User: Here is an antibody Fv against the N-terminal domain of a Bacteroidales ATP synthase F1 delta/epsilon subunit.

Target: MGTKNIILNLSSPEKALSGVEVQRVTLPGENGRFTVLYGHAPIISTLAEGDILYTAADGKETVQHIKSGFVEVRDNIVSVSAEMQ

Starting design: VH: EVQLQESGPSLVKPSQTLSLTCSVTGDSETSVLWSWIRKFPGNKLEYMGYIIYSGSTYYHPSLKSRISITRDTSKNQYYLQLNSVTTEDTATYYCARGFAGYWGQGTSVTVSS VL: DIVLTQSPATLSVTPGDSVSLSCRASQSVSNALHWYQQKSHESPRLLIKYASTLESGIPSRFSGSGSGTDFTLSINSVETEDFGMYFCQQEATDFITFGGGTKLEIK

Computed backbone of the complex, before any changes:
């Protein structure tokens, strides 16, 4: 019960991630970076140029640079639509 | 197995710049970020910041005006620079893989006249 | 900053005792709370990640529980190699912080 994951979906013209289990996601919001953990309240936000940093269920960190995008967080699902170049 | 080793001066004078190197060896080149952490006398730990393999950096707000974390990917080395040090910067300095999943050996730095 | 308050500051026990160490966060960190052990003259070692997940290679006598603001590290039947400092750490934001530590010492 102490270990719960969120689901990361990332969509862009270049690539897609679907159903990736992650422990945390940090996103480059327009007003600064913010982190989504299990139980995060619903939010829709635009994303500035910067790095999406996420930690997989096994603890491995991964980075995806984006030029712009937006995110919806709902029901422990993080759905990102982004441009990478 | 990954090995992290901090190096640099053990004594720095007040108002000078502290410069430390973290040398990384082993099979850890797949890590996407590296951190600097320090431990003060009295066992207080402070997370200083991290650098992503792309070169992007993120610093603790209290240090943001004085800190610089950089890297040389060809040497697999990560650097900490802390400007305008005072005696309050006396600490053991650690580099770490990821946010803090694996720590280096640590290097002791004294700031004194 | 998210403040982590660890209690007790010092815990004196005999090998074989079972103990619990507390870490309380000033605001919710969800499950993004980790526990470290640091023995004299050694670097910190990760024990528990994300509140309750035991790190590979760590003895099963260690366990973690909690979520939100209240977290516990438990050691079932303390062994002589367990004496040292224990720290909690949160990574709910980029402004990562540590607790002040609990010293586990032999009675």
């Amino acid at each position: 019960m102490g270990t719960k994951n969120i689901i990361l979906n990332l969509s862009s013209p270049e690539k897609a991630l679907s159903g990736v289990e992650v422990q945390r996601v940090t996103l480059p919001g327009e007003n600064g970076r913010f982190t989504v953990l299990y139980g995060h309240a619903p939010i829709i936000s635009t994303l500035a140029e910067g790095d999406i940093l996420y930690t997989a269920a096994d603890g491995k960190e991964t980075v995806q640079h984006i030029k712009s995008g937006f995110v919806e967080v709902r029901d422990n699902i993080v759905s990102v639509s982004a441009e990478m170049q | 197995e990954v090995q992290l080793q901090e190096s640099g001066p053990s004594l720095v004078k007040p108002s000078q710049t502290l410069s430390l190197t973290c040398s990384v060896t082993g099979d850890s080149e797949t890590s996407v970020l590296w951190s600097w952490i320090r431990k003060f006398p009295g066992n207080k730990l402070e997370y200083m910041g991290y650098i992503i393999y792309s070169g992007s950096t993120y610093y603790h707000p209290s240090l943001k005006s004085r800190i610089s974390i950089t890297r040389d990917t060809s040497k697999n080395q990560y650097y900490l620079q802390l400007n305008s040090v005072t005696t309050e910067d006396t600490a053991t300095y650690y580099c770490a893989r990821g946010f803090a999943g694996y720590w280096g050996q640590g290097t002791s730095v004294t700031v004194s006249s | 900053d998210i403040v982590l308050t660890q209690s007790p500051a010092t815990l004196s026990v005999t090998p074989g005792d079972s103990v619990s160490l507390s870490c309380r966060a000033s605001q919710s960190v969800s499950n993004a709370l980790h526990w470290y052990q640091q023995k004299s003259h050694e670097s910190p070692r990760l024990l528990i990640k994300y509140a309750s997940t035991l790190e590979s290679g760590i003895p099963s006598r260690f366990s973690g529980s909690g979520s939100g603001t209240d977290f516990t590290l438990s050691i079932n039947s303390v062994e002589t190699e367990d004496f040292g400092m224990y720290f909690c750490q949160q990574e709910a934001t980029d402004f990562i912080t540590f607790g002040g530590g609990t010293k586990l010492e032999i009675k």

How does it sit?

Model: It lies across the target's strands and nearby loops. Heavy-chain V32, L33, I52 and F99 cover a patch around target L53, E61 and V63, while heavy-chain Y50 and Y58 hydrogen-bond to target R33. Light-chain E91 pairs with target R24, light-chain D94 with both arginines, and light-chain S30 and A32 rest on target L37.

Every structure and binding outcome here comes from modeling, with nothing measured. Numbering is sequential along each chain, and each round is compared with the parent, the best design so far.

User: Heavy-chain I52 rests on target D51 and V63, and heavy-chain A100 has no stable contact. Do I52Y and A100G weaken binding?

Model: Yes, sharply, by prediction. No reliable pose emerges. Tyrosine may be too large there, or glycine may loosen CDR-H3.

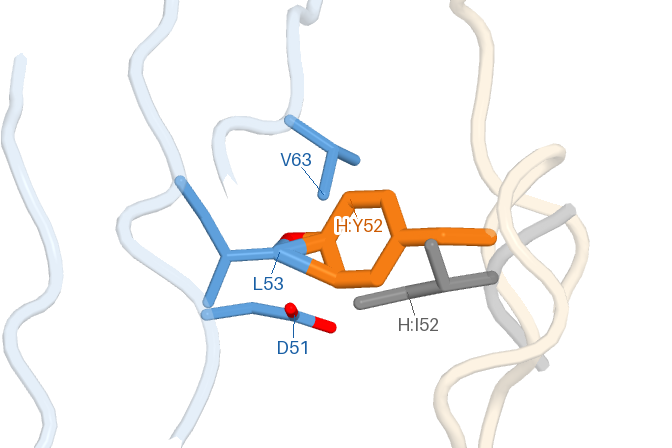
Heavy-chain I52Y near target D51, L53 and V63, with the old side chain gray, the new one orange and target residues blue. The close-ups each come from a single predicted structure, whose polar contacts are dashed; the description keeps to bonds found in a majority of the models.

User: Heavy-chain G98 grazes target E61, and light-chain V29 grazes target L37. How would you describe the impact of G98N and V29I?

Model: Strongly negative, most likely. The model cannot place the antibody with confidence. Both add bulk that could distort their loops, though such faint contacts explain little.

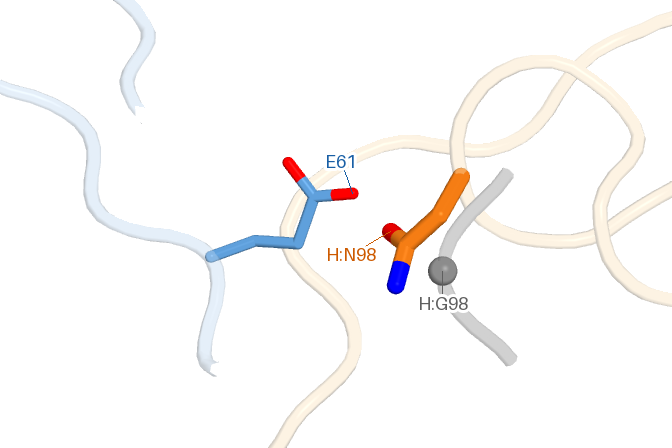
Heavy-chain G98N beside target E61.

User: Light-chain S52 brushes target G2 and T3, and light-chain T93 brushes target R24 and T35. Is binding worse or better with S52N and T93G?

Model: Much worse, the prediction says. The pose is again uncertain, and the slight original contacts do not reveal why.

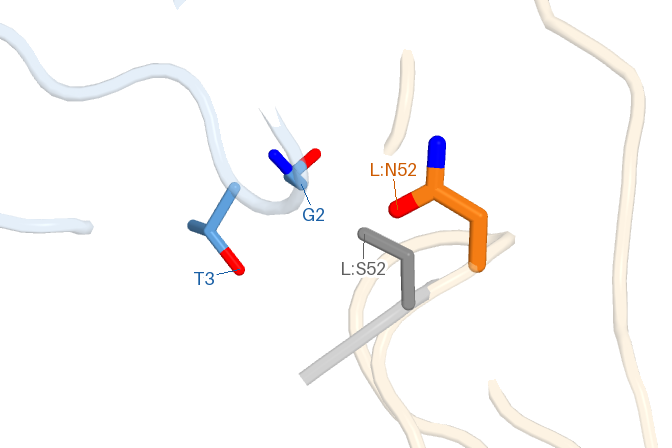
Light-chain S52N near target G2 and T3.

User: Take light-chain E91D, T93D and F95N. E91 holds target R24 by a salt bridge, packing and a backbone hydrogen bond, T93 is marginal, and F95 has no regular partner. Do they weaken binding?

Model: Yes, they are predicted to. D91 keeps those interactions, while D93 and N95 make no lasting contact. Heavy-chain L33 and F99 lose their packing on target L53, so the cost may be indirect.

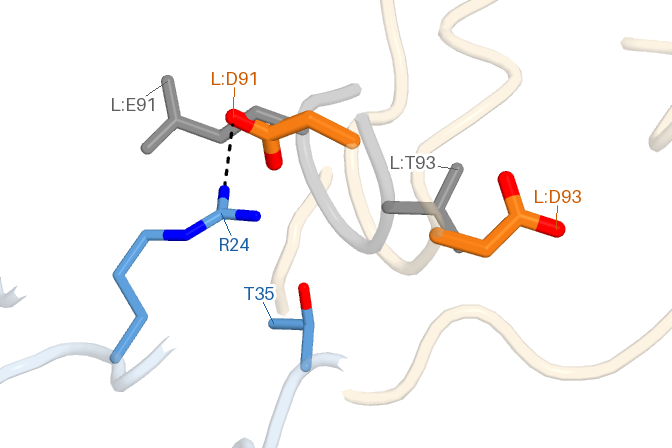
Light-chain E91D and T93D with target R24 and T35.

User: Heavy-chain I52 lies against target D51 and V63, heavy-chain Y53 skims V63, and heavy-chain G101 has no stable contact. What impact do I52T, Y53S and G101Y have?

Model: Positive, most likely, and this becomes the parent. T52 hydrogen-bonds to target D51 while still packing on V63, S53 remains peripheral, and Y101 reaches target E61. Threonine's hydroxyl and methyl plausibly suit neighboring acidic and nonpolar partners, though the three substitutions share the credit.

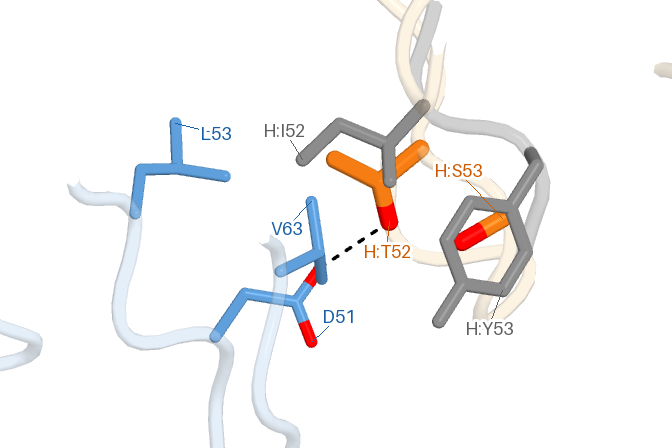
Heavy-chain I52T and Y53S with target D51, L53 and V63.

User: Heavy-chain T52 and Y101 make those contacts, and heavy-chain S31 grazes target E61. Is binding worse or better with S31L, T52K and Y101I?

Model: Far worse in the model, with no dependable pose. Lysine could complement target D51 but, like tyrosine earlier, may not fit at 52.

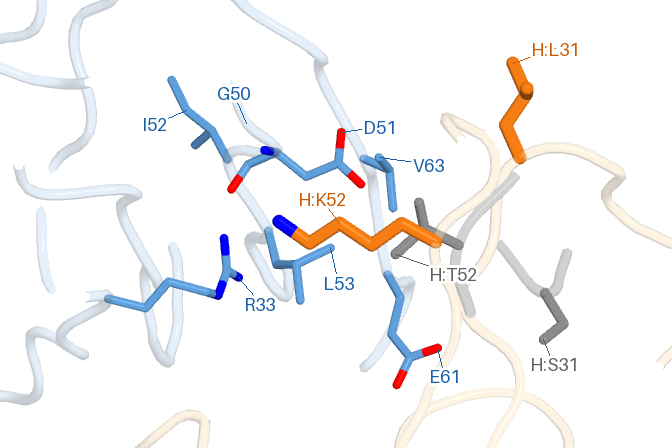
Heavy-chain S31L and T52K, overlaid on the parent's pose, near target D51, L53, E61 and V63.

User: Light-chain Y50 lies against target Q23 and T55, and light-chain D94 pairs with target R33. Do Y50H and D94E weaken binding?

Model: Yes, a large loss is predicted, and the placement becomes unreliable. Glutamate keeps the charge but may overreach, while histidine offers less packing surface.

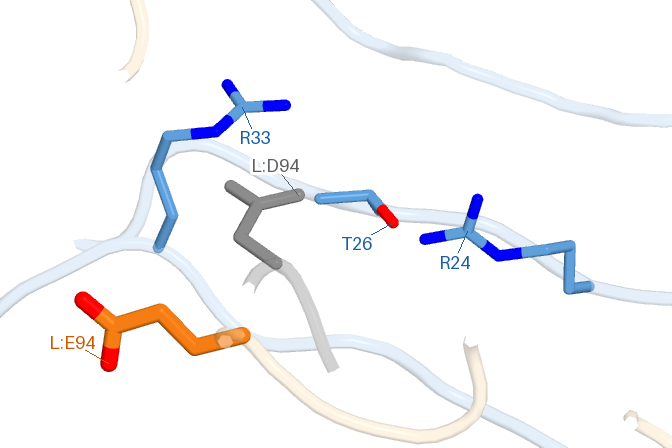
Light-chain D94E, overlaid on the parent's pose, with target R24, T26 and R33.

User: Heavy-chain T30 just reaches target E61, and light-chain E91 packs and forms a salt bridge with target R24. How would you describe the impact of T30S and E91L?

Model: Strongly positive, most likely, so both carry forward. S30 has no stable contact. L91 gives up the salt bridge but packs on target R24 and hydrogen-bonds to it through the backbone. Light-chain Y50 and T93 also engage R24. Leucine may cover the arginine's hydrocarbon stem without the cost of burying a charge, though it is not tested alone.

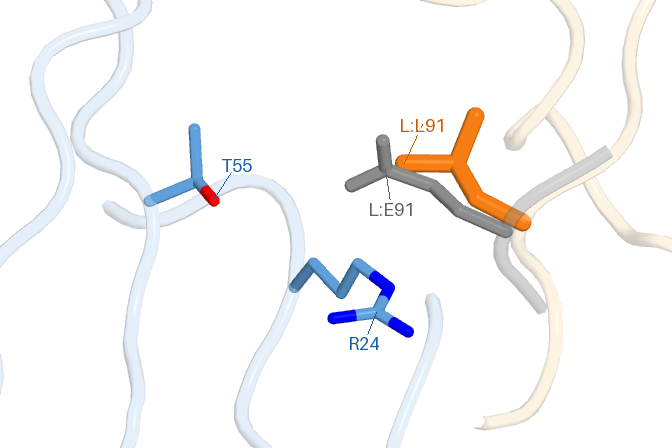
Light-chain E91L with target R24 and T55.

User: Heavy-chain S56 hydrogen-bonds to target D51, heavy-chain Y58 bonds and packs with target R33, and light-chain L91 holds target R24. Is binding worse or better with S56Y, Y58D and L91Q?

Model: Much worse, as modeled. Y56 packs on target R33, but D58 finds no steady partner. Q91 still holds target R24, while heavy-chain F99 and light-chain T93 let go. The hold on both arginines probably suffers.

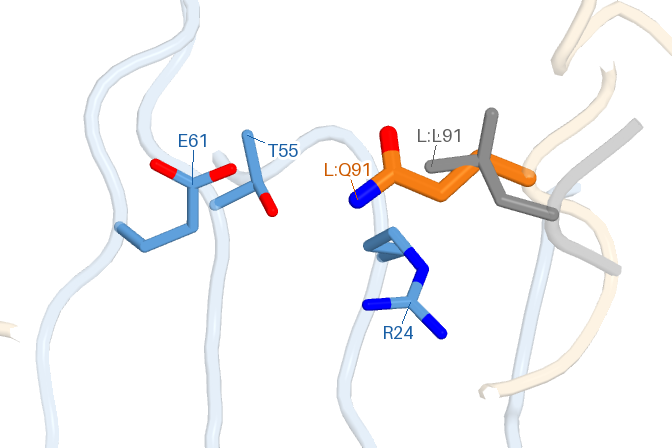
Light-chain L91Q with target R24, T55 and E61.

User: Heavy-chain Y58 sits on target R33, heavy-chain S53 skims target V63, and light-chain A92 brushes target T35 and L37. Do S53M, Y58Q and A92Y weaken binding?

Model: Yes, greatly, in the prediction. Y92 packs on target L37, but M53 drifts clear, Q58 hardly reaches R33, and heavy-chain V32 leaves target E61 through V63. Losing the ring against arginine may again contribute.

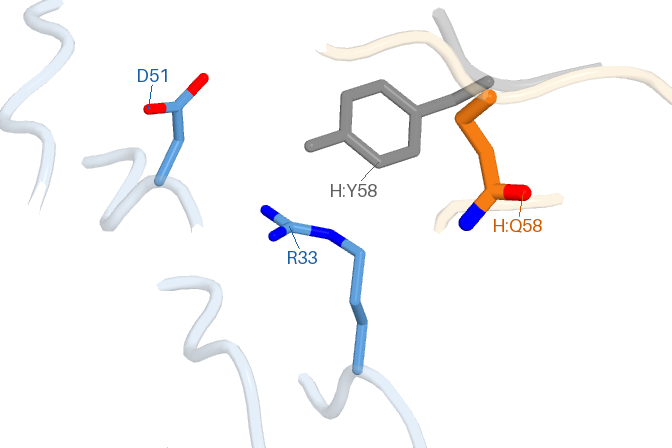
Heavy-chain Y58Q with target R33 and D51.

User: Heavy-chain L33 and F99 cover target L53 and E61, F99 also meets target R24, and light-chain D94 pairs with target R33. What is the impact of L33F, F99I and D94G?

Model: Very negative, most likely, with no convincing pose. Glycine cannot make the salt bridge, and phenylalanine at 33 may crowd the central patch.

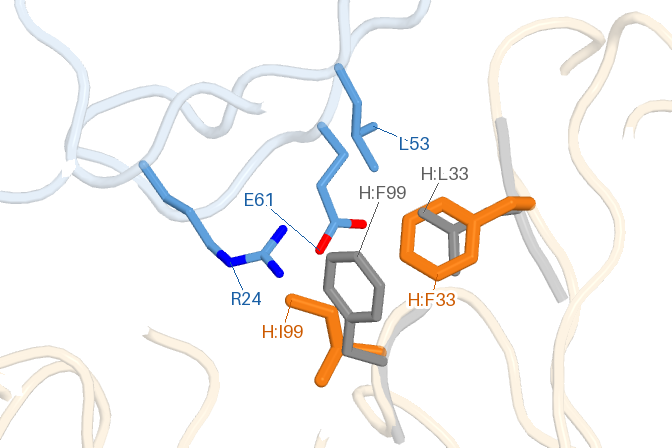
Heavy-chain L33F and F99I, overlaid on the parent's pose, with target R24, L53 and E61.

User: Light-chain A32 rests on target L37, light-chain L91 on target R24, and heavy-chain S53 skims target V63. Is binding worse or better with A32F, L91F and S53D?

Model: Predicted binding is far worse. F32 spreads over target Q23, R24 and L37, F91 retains R24, and D53 has no stable contact. Light-chain S30 loses target L37 and Y38, suggesting that the added rings displace CDR-L1.

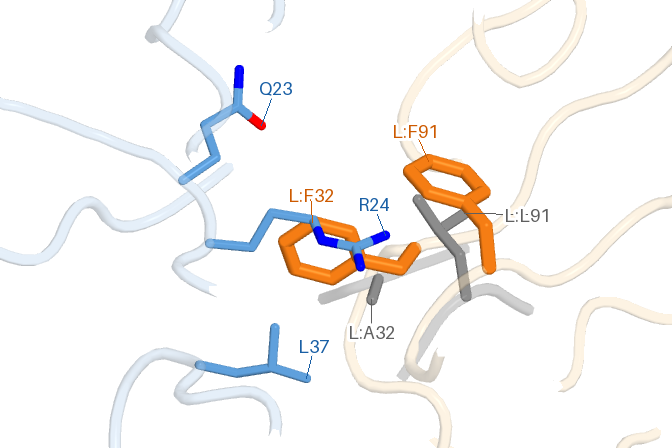
Light-chain A32F and L91F with target Q23, R24 and L37.

User: Heavy-chain Y50 hydrogen-bonds to target R33 and packs on target L53, while heavy-chain G98 grazes target E61. Do Y50D and G98R weaken binding?

Model: Yes, markedly, in the model. D50 forms a salt bridge with target R33, and R98 with target E61. However, the pose shifts and packing on target L53, T62 and V63 is lost, which the charge pairs apparently cannot repay.

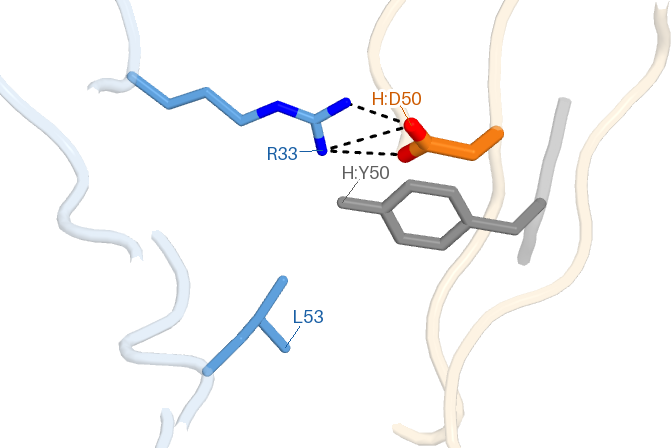
Heavy-chain Y50D with target R33 and L53.

User: Heavy-chain T52 meets target D51 and V63, and heavy-chain F99 lies against target R24, L53 and E61. How would you describe the impact of T52S and F99S?

Model: Negligible, most likely, so the parent stays. S52 preserves threonine's contacts, and S99 hydrogen-bonds to target E61, perhaps offsetting the lost ring.

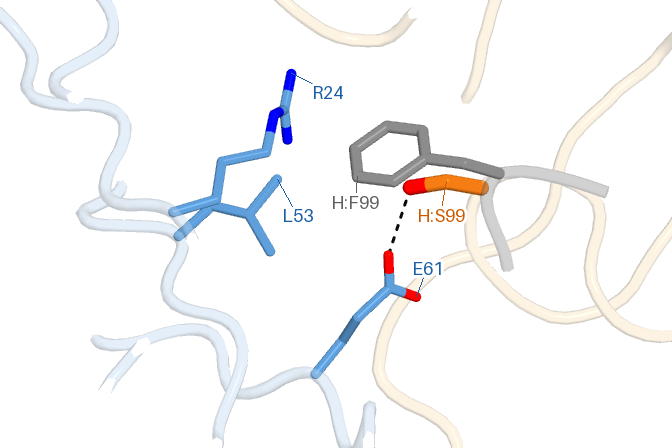
Heavy-chain F99S with target R24, L53 and E61.

User: Heavy-chain S56 hydrogen-bonds to target D51, while heavy-chain S31 and light-chain F95 have no regular partners. Is binding worse or better with S31N, S56G and F95N?

Model: Better, by prediction, making this the parent. N31 forms a backbone-to-backbone hydrogen bond with target V63, G56 only brushes D51, and N95 stays uninvolved. Heavy-chain V32 loses its packing, but heavy-chain E29 pairs with target K60 and heavy-chain S54 packs on target H65. CDR-H1 seems to settle differently along the strand, though no single substitution can claim the gain.

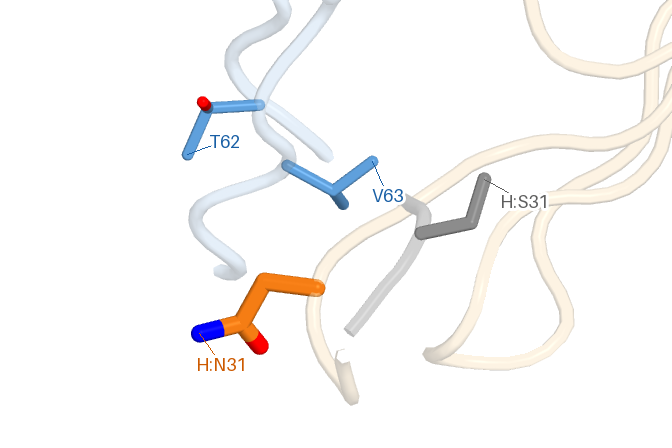
Heavy-chain S31N with target T62 and V63, the earlier binder overlaid on the new pose.

User: Heavy-chain Y50 contacts target R33 and L53, heavy-chain Y101 packs on target K60, and light-chain N31 hydrogen-bonds to the backbone of target K4. Do Y50W, Y101N and N31Q weaken binding?

Model: No, predicted binding looks unaffected, and the parent stands. W50 packs on target R33 and L53 without the hydrogen bond, and N101 only skims target E61. Q31 keeps its bond and packs on target T3 and K4. Gains and losses may cancel.

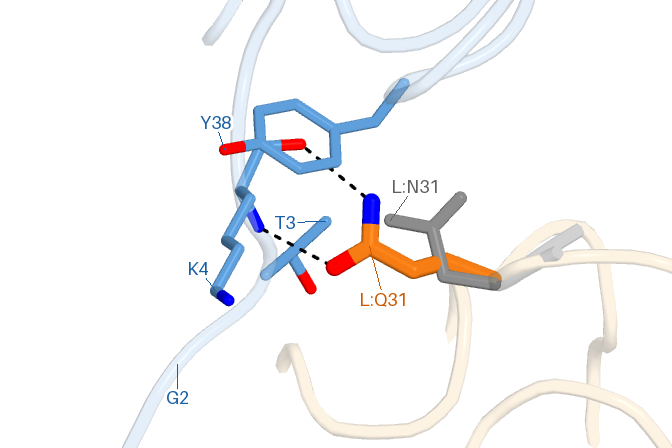
Light-chain N31Q with target G2, T3, K4 and Y38.

User: Light-chain Y50 covers target Q23, R24 and T55, hydrogen-bonding to T55, and light-chain L91 holds R24. What is the impact of Y50R and L91F?

Model: Strongly negative, most likely. R50 keeps target Q23 and bonds to the backbone of target A57, but leaves R24 and T55. F91 stays on target R24, while light-chain T93 loses it. Added positive charge near that arginine, or crowding at 91, could be responsible.

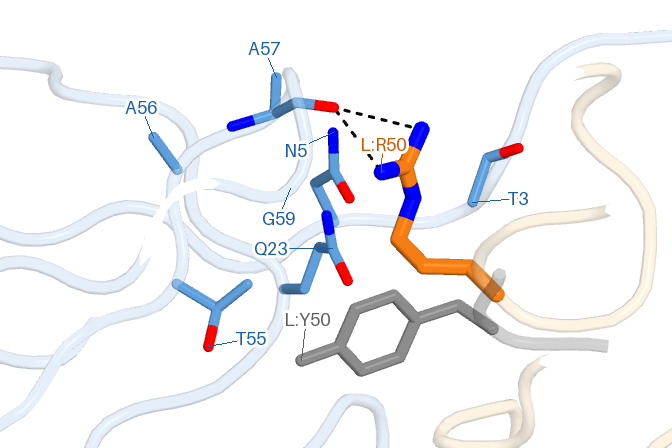
Light-chain Y50R with target Q23, T55 and A57.

User: Which design comes out best?

Model: The one with heavy-chain T30S, S31N, I52T, Y53S, S56G and G101Y, plus light-chain E91L and F95N. It has a confidently modeled interface and is predicted to bind far better than the start.

Final design: VH: EVQLQESGPSLVKPSQTLSLTCSVTGDSESNVLWSWIRKFPGNKLEYMGYITSSGGTYYHPSLKSRISITRDTSKNQYYLQLNSVTTEDTATYYCARGFAYYWGQGTSVTVSS VL: DIVLTQSPATLSVTPGDSVSLSCRASQSVSNALHWYQQKSHESPRLLIKYASTLESGIPSRFSGSGSGTDFTLSINSVETEDFGMYFCQQLATDNITFGGGTKLEIK

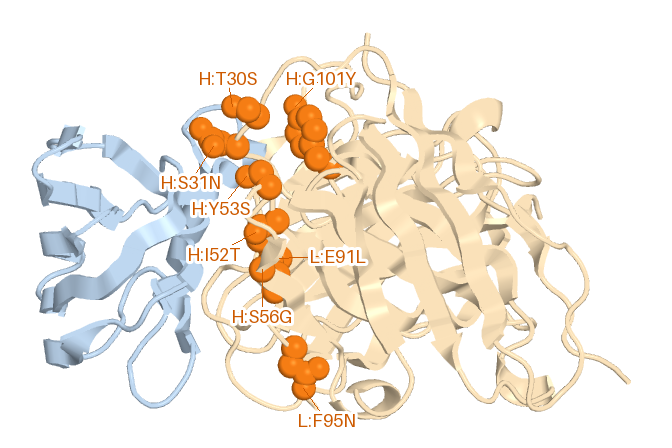
The final complex, with the target pale blue, the binder pale orange and side chains that differ from the start as orange spheres.

User: What does this target want from a binder?

Model: The predictions favor enclosing target R24 with leucine at light-chain 91, tyrosine at light-chain 50 and backbone hydrogen bonds. Target R33 suits aspartate at light-chain 94 and an aromatic ring at heavy-chain 50, which also covers target L53 alongside heavy-chain L33. Small hydroxyl side chains at heavy-chain 52 and 54 suit target D51. At the edges, heavy-chain N31 bonds to the backbone of target V63, heavy-chain E29 pairs with target K60, and small light-chain residues 30 and 32 fit against target L37. Heavy-chain 99 and 101 appear more tolerant.

Since substitutions come in groups, the cautions are inferences. The predictions disfavor bulk at heavy-chain 52 and 98 or light-chain 32 and 91, replacing heavy-chain Y58 or light-chain D94, and gaining salt bridges at the expense of close packing.